User: The target is a PadR family transcriptional regulator from Knoellia sinensis, possibly just one domain of it, and the binder is a nanobody.

Target sequence: MREDRQSQWLKGVLDLAVLAALSREESAYGYTLMASLGEFGFEGIKGGTIYPLLGRLEDEGLVKSEWVTGDAGPPRKYFWLTAAGRAELDAGRDGWRTFSQSMTTALEG

Starting nanobody: EVQLVESGGGLVQAGGSLRLSCVASGITISKSEMAWYRQPPGNERDWVATIYGEKLWYADSVKGRFTVSRDNAKNTLYLQMNSLEPEDTATYYCWDIYNEIWGQGTLVTVSS

What is the site like?

Model: It combines helical residues such as G47 and Y51, the strand residue W67, and a loop carrying G73, P74 and P75. The nanobody's CDR3 meets Y31, G47 and Y51, its CDR1 and CDR2 gather around W67, and its framework W47 lies against the loop. Numbering is sequential along each chain. All structures and effects here come from computational prediction, not measurement.

User: I'm tempted to drop I97->V from the panel. Would that mean missing a better binder?

Model: Yes, keep it; it is predicted to bind better. I97 in CDR3 rests against the target's Y31, while valine, one carbon smaller, has no consistent contact. Losing a contact doesn't explain the gain, though less bulk may help the loop settle. This mutant becomes the incumbent.

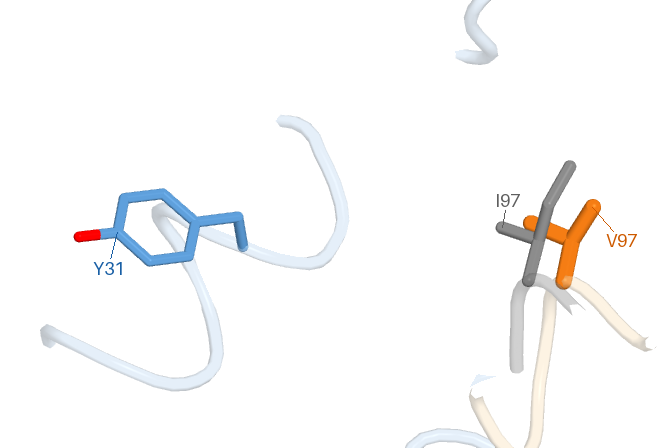
I97->V near the target's Y31, with the old side chain gray, the new one orange and target residues blue. Each close-up shows one of several predicted models, with close polar atoms joined by dashes; some don't hold up in repeat predictions, and the text doesn't count them.

User: Any binding benefit from T50->R with K55->F?

Model: None. The pair is a large predicted liability. In CDR2, T50 touches the target's P75 and K55 lies along W67, but the mutant can't be placed reliably. Arginine may be too long beside the proline, though either swap could be responsible.

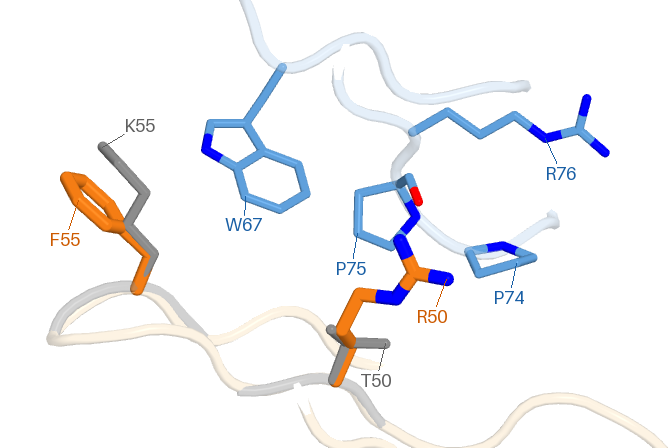
T50->R and K55->F laid onto the earlier pose, with the target's W67, P74, P75 and R76.

User: Does W57->P with N99->L weaken or strengthen binding to the target?

Model: It weakens predicted binding sharply, leaving no dependable pose. W57 in CDR2 spans the target's W67 and P75, whereas N99 in CDR3 only grazes G48. Proline removes a broad ring and constrains the backbone, a plausible cause that can't be separated from the leucine.

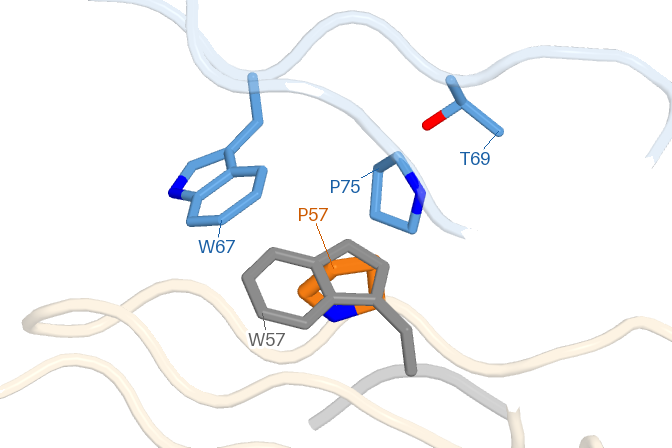
W57->P with the target's W67, T69 and P75.

User: Is binding better after T50->F with Y98->R, or not?

Model: Not. It's predicted to be far worse, with an uncertain pose. In the incumbent, Y98 in CDR3 leans on the target's Y51 and forms a backbone-to-backbone hydrogen bond with G48. Arginine replaces that ring with a flexible, charged chain, while phenylalanine at 50 may crowd the target's P75.

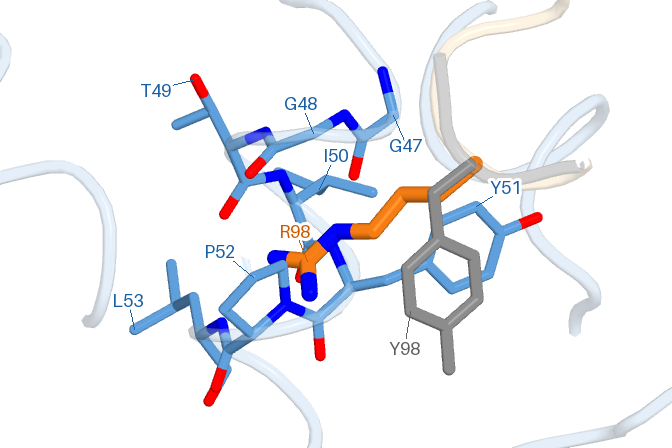
Y98->R laid onto the earlier pose, with target residues G47 through L53.

User: Tell me what Y52->D does to affinity for the target.

Model: It lowers predicted affinity. Y52 in CDR2 sits against the target's W67, and with aspartate no convincing pose emerges. In this incumbent, a short acid apparently can't make up for the lost aromatic contact.

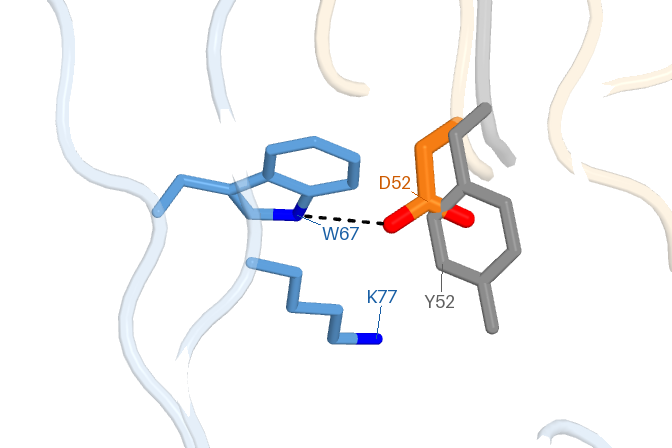
Y52->D with the target's W67 and K77.

User: Would dropping Y52->M with W57->Q mean missing a better binder?

Model: No, drop it; predicted binding declines steeply and the placement is unreliable. Both original rings touch the target's W67, and W57 also reaches P75. Two flexible chains probably offer that surface a less defined fit.

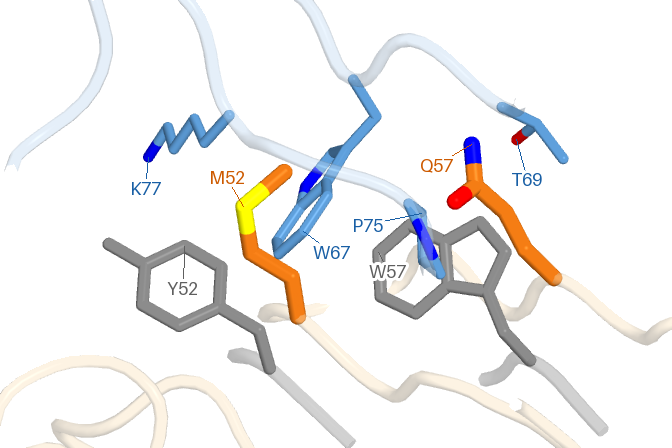
W57->Q and Y52->M with the target's W67, T69, P75 and K77.

User: Any binding benefit from W57->F with Y98->W?

Model: Yes, a predicted benefit. F57 retains the contacts with the target's W67 and P75 and adds T69. W98 lacks the backbone hydrogen bond to G48, but lies across G47, G48, Y51 and P52. Glycines leave the helix surface open, which may suit a broad, flat ring. Neither swap can take sole credit, and both enter the new incumbent.

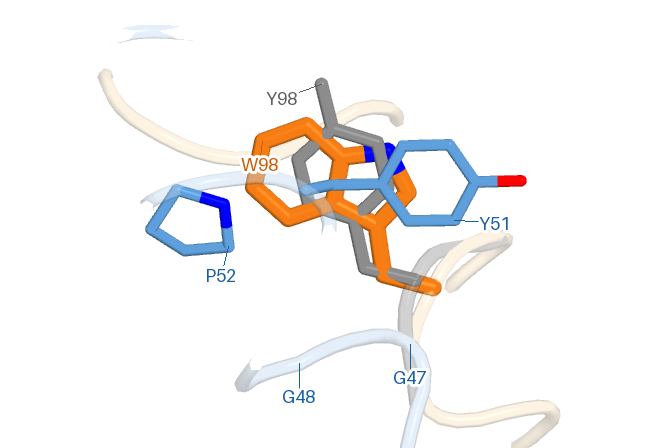
Y98->W with the target's G47, G48, Y51 and P52.

User: Does T50->E with E100->L weaken or strengthen binding?

Model: It weakens it greatly in the prediction, and no trustworthy pose remains. Glutamate puts a charge where T50 meets the target's nonpolar P75. Leucine removes the hydrogen bond that E100, in CDR3, makes while resting on the target's Y31. Either could be costly.

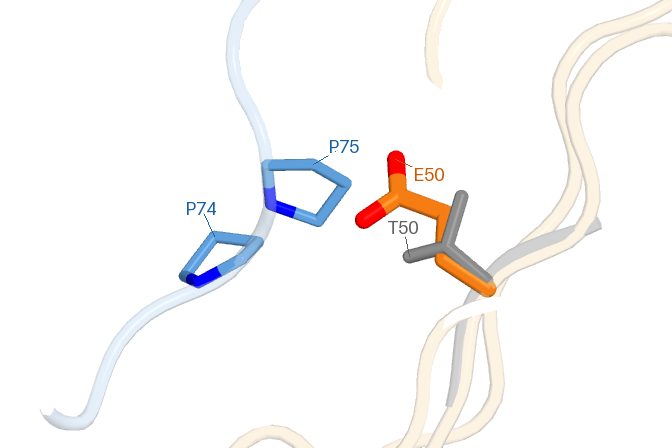
T50->E laid onto the earlier pose, with the target's P74 and P75.

User: Is binding better after E33->D, or not?

Model: Not. Modelled binding is far worse, without a reliable pose. E33 in CDR1 lies against the target's W67. Aspartate keeps the charge but is one methylene shorter, suggesting that reach or nonpolar surface matters here.

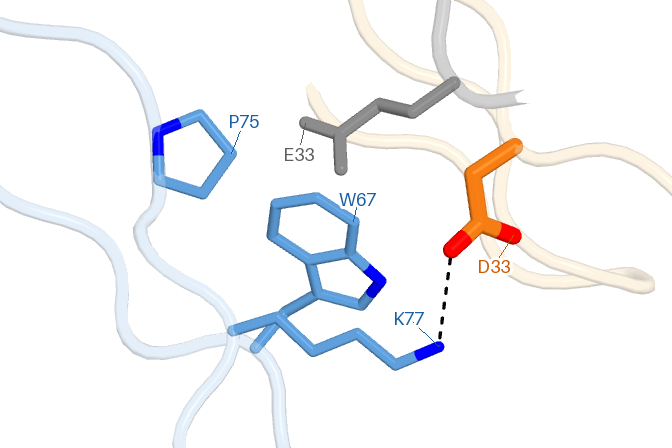
E33->D with the target's W67, P75 and K77.

User: Tell me what V97->L with W98->Y does to affinity.

Model: It lowers predicted affinity a lot. L97 gains a contact with the target's Y51 that valine lacks. Y98 touches the same four residues as tryptophan and restores the backbone hydrogen bond to G48. These contacts don't explain the fall, a reminder that added interactions need not improve a design.

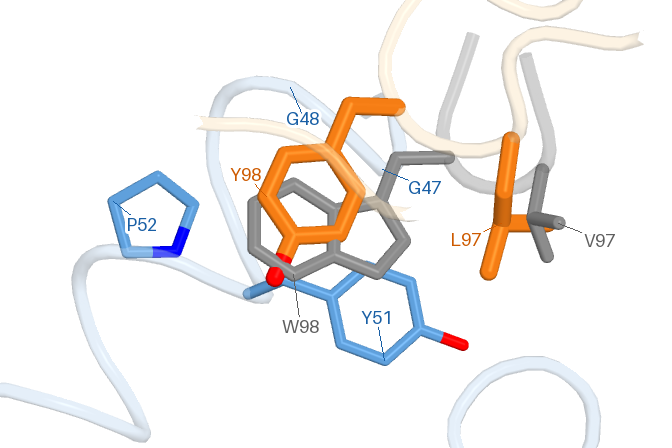
W98->Y and V97->L with the target's G47, G48, Y51 and P52.

User: I'm tempted to drop I29->V with Y52->D. Would I miss a better binder?

Model: Yes, keep it; the prediction is better binding, making this the incumbent. Position 29 in CDR1 has no lasting target contact either way. Where Y52 touches just the target's W67, D52 contacts both W67 and Y51 and hydrogen-bonds to Y51. The nanobody's W98 also gives up P52 and gains G30, L54 and F79, suggesting a snugger seat among nonpolar residues.

Y52->D alone is unfavorable in the earlier background, so its effect seems to depend on its company: V29, F57, W98 or some combination.

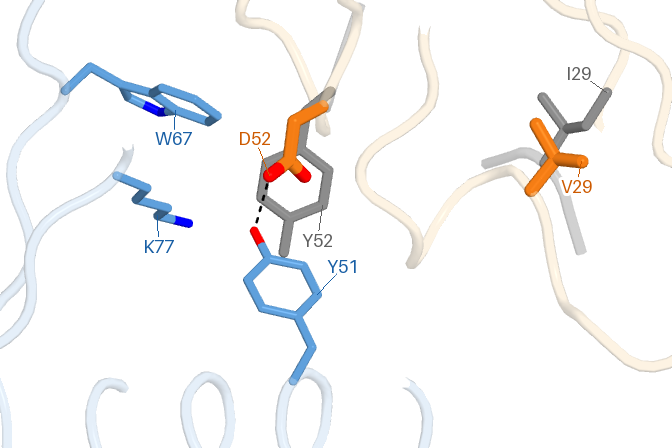
Y52->D and I29->V with the target's Y51, W67 and K77.

User: Any binding benefit from K55->S?

Model: None. It's a predicted liability. Serine still touches the target's W67 and even adds a hydrogen bond to it. Lysine's long chain may cover the ring better, or its positive charge may interact favorably with the aromatic face.

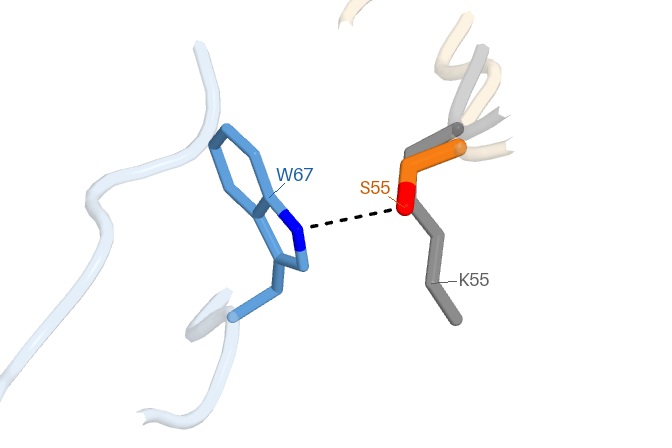
K55->S with the target's W67.

User: Does F57->I with N99->D weaken or strengthen binding?

Model: It weakens modelled binding. I57 keeps the target's W67 and P75 but loses T69, and the nanobody's T50 trades P75 for W67. D99 preserves the hydrogen bond that N99 now makes to the target's G48 backbone. The cost could come from the missing ring or the added charge.

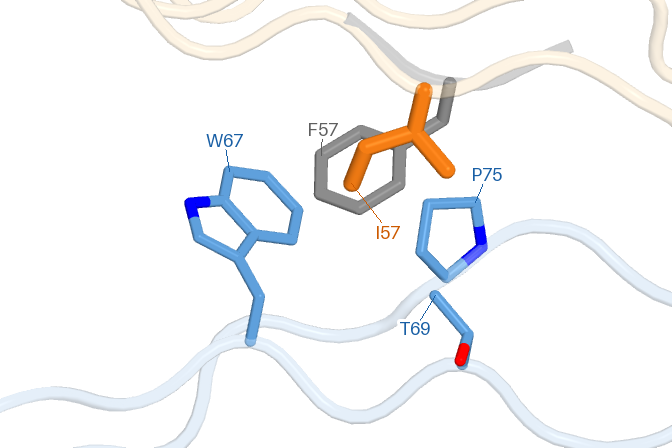
F57->I with the target's W67, T69 and P75.

User: Is binding better after F57->M with W98->R, or not?

Model: Not. It's expected to be much worse, and the pose is unresolved. F57 covers the target's W67, T69 and P75, while W98 meets G30, G47, Y51, L54 and F79. Both rings go at once, and arginine's charge seems poorly suited to that largely nonpolar second patch.

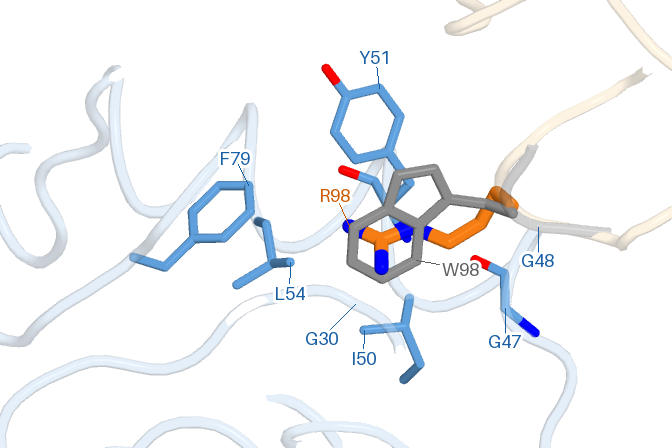
W98->R laid onto the earlier pose, with the target's G30, G47, G48, I50, Y51, L54 and F79.

User: Tell me what E33->M with G53->K does to affinity.

Model: It leaves predicted affinity about the same, so the incumbent stays. M33 retains glutamate's contact with the target's W67 and adds Y51 and K77. Position 53 in CDR2 makes no steady contact as glycine or lysine. Tolerating methionine but not aspartate fits the idea that length matters more than charge at 33, although K53 could mask an effect.

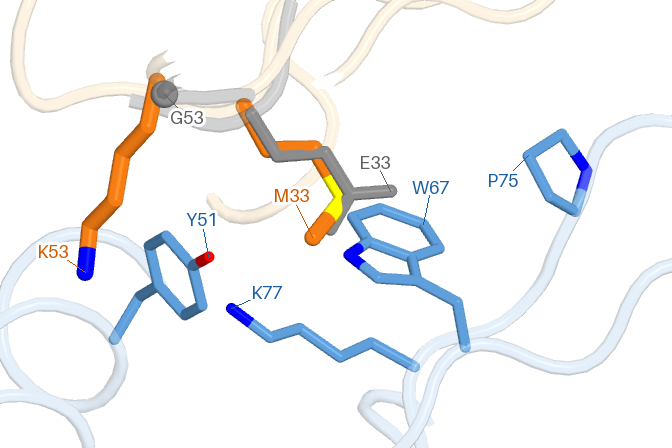
E33->M and G53->K with the target's Y51, W67, P75 and K77.

User: Would dropping D52->Y with F57->L mean missing a better binder?

Model: No, drop it; predicted binding declines sharply, with no credible pose. Tyrosine replaces the aspartate that hydrogen-bonds to the target's Y51, and leucine removes the ring over W67, T69 and P75. Both losses are plausible causes.

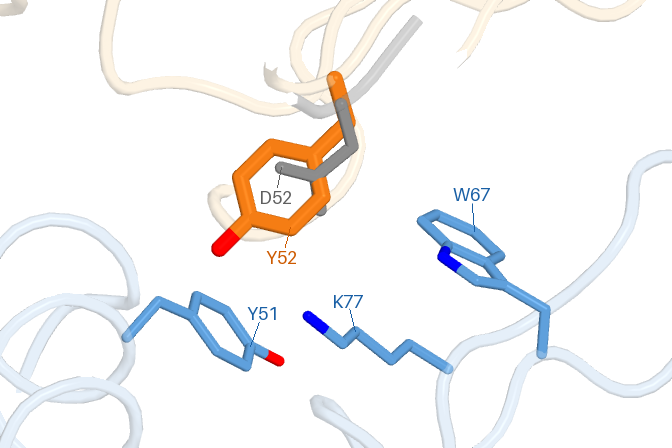
D52->Y with the target's Y51, W67 and K77.

User: Which design comes out best overall?

Model: The one carrying I29->V, Y52->D, W57->F, I97->V and Y98->W. It is predicted to bind far better than the start, with moderate confidence in the modelled interface.

Final nanobody: EVQLVESGGGLVQAGGSLRLSCVASGITVSKSEMAWYRQPPGNERDWVATIDGEKLFYADSVKGRFTVSRDNAKNTLYLQMNSLEPEDTATYYCWDVWNEIWGQGTLVTVSS

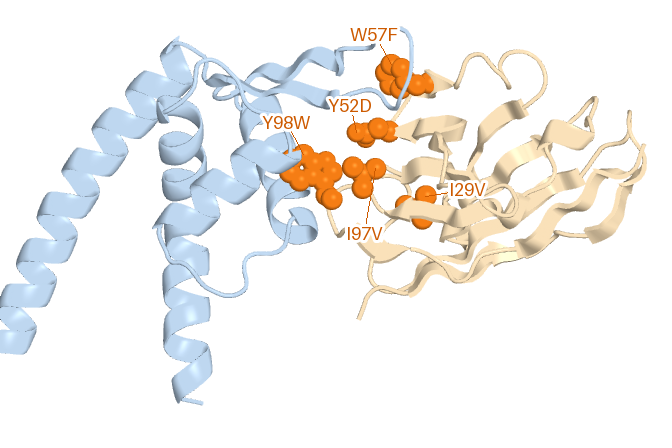
The whole final complex, with the target pale blue, the binder pale orange and side chains that differ from the start as orange spheres.

User: What does this target want from a binder?

Model: The predictions favor covering two patches with rings. On the helical side, the nanobody's W98 lies against the target's G30, G47, Y51, L54 and F79, beside a small valine at 97 and an N99 that hydrogen-bonds to the G48 backbone. On the strand and loop side, the nanobody's F57 spans W67, T69 and P75, with W47 and T50 also against the loop.

Around the target's W67, they favor long side chains at binder positions 33 and 55. Aspartate at 52 links this patch to the target's Y51, but is favored only alongside V29, F57 and W98.

They argue against shortening 33 to aspartate or 55 to serine. Bulky or charged residues at 50, nonaromatic ones at 57 and arginine at 98 also look best avoided, though that evidence comes entirely from paired swaps.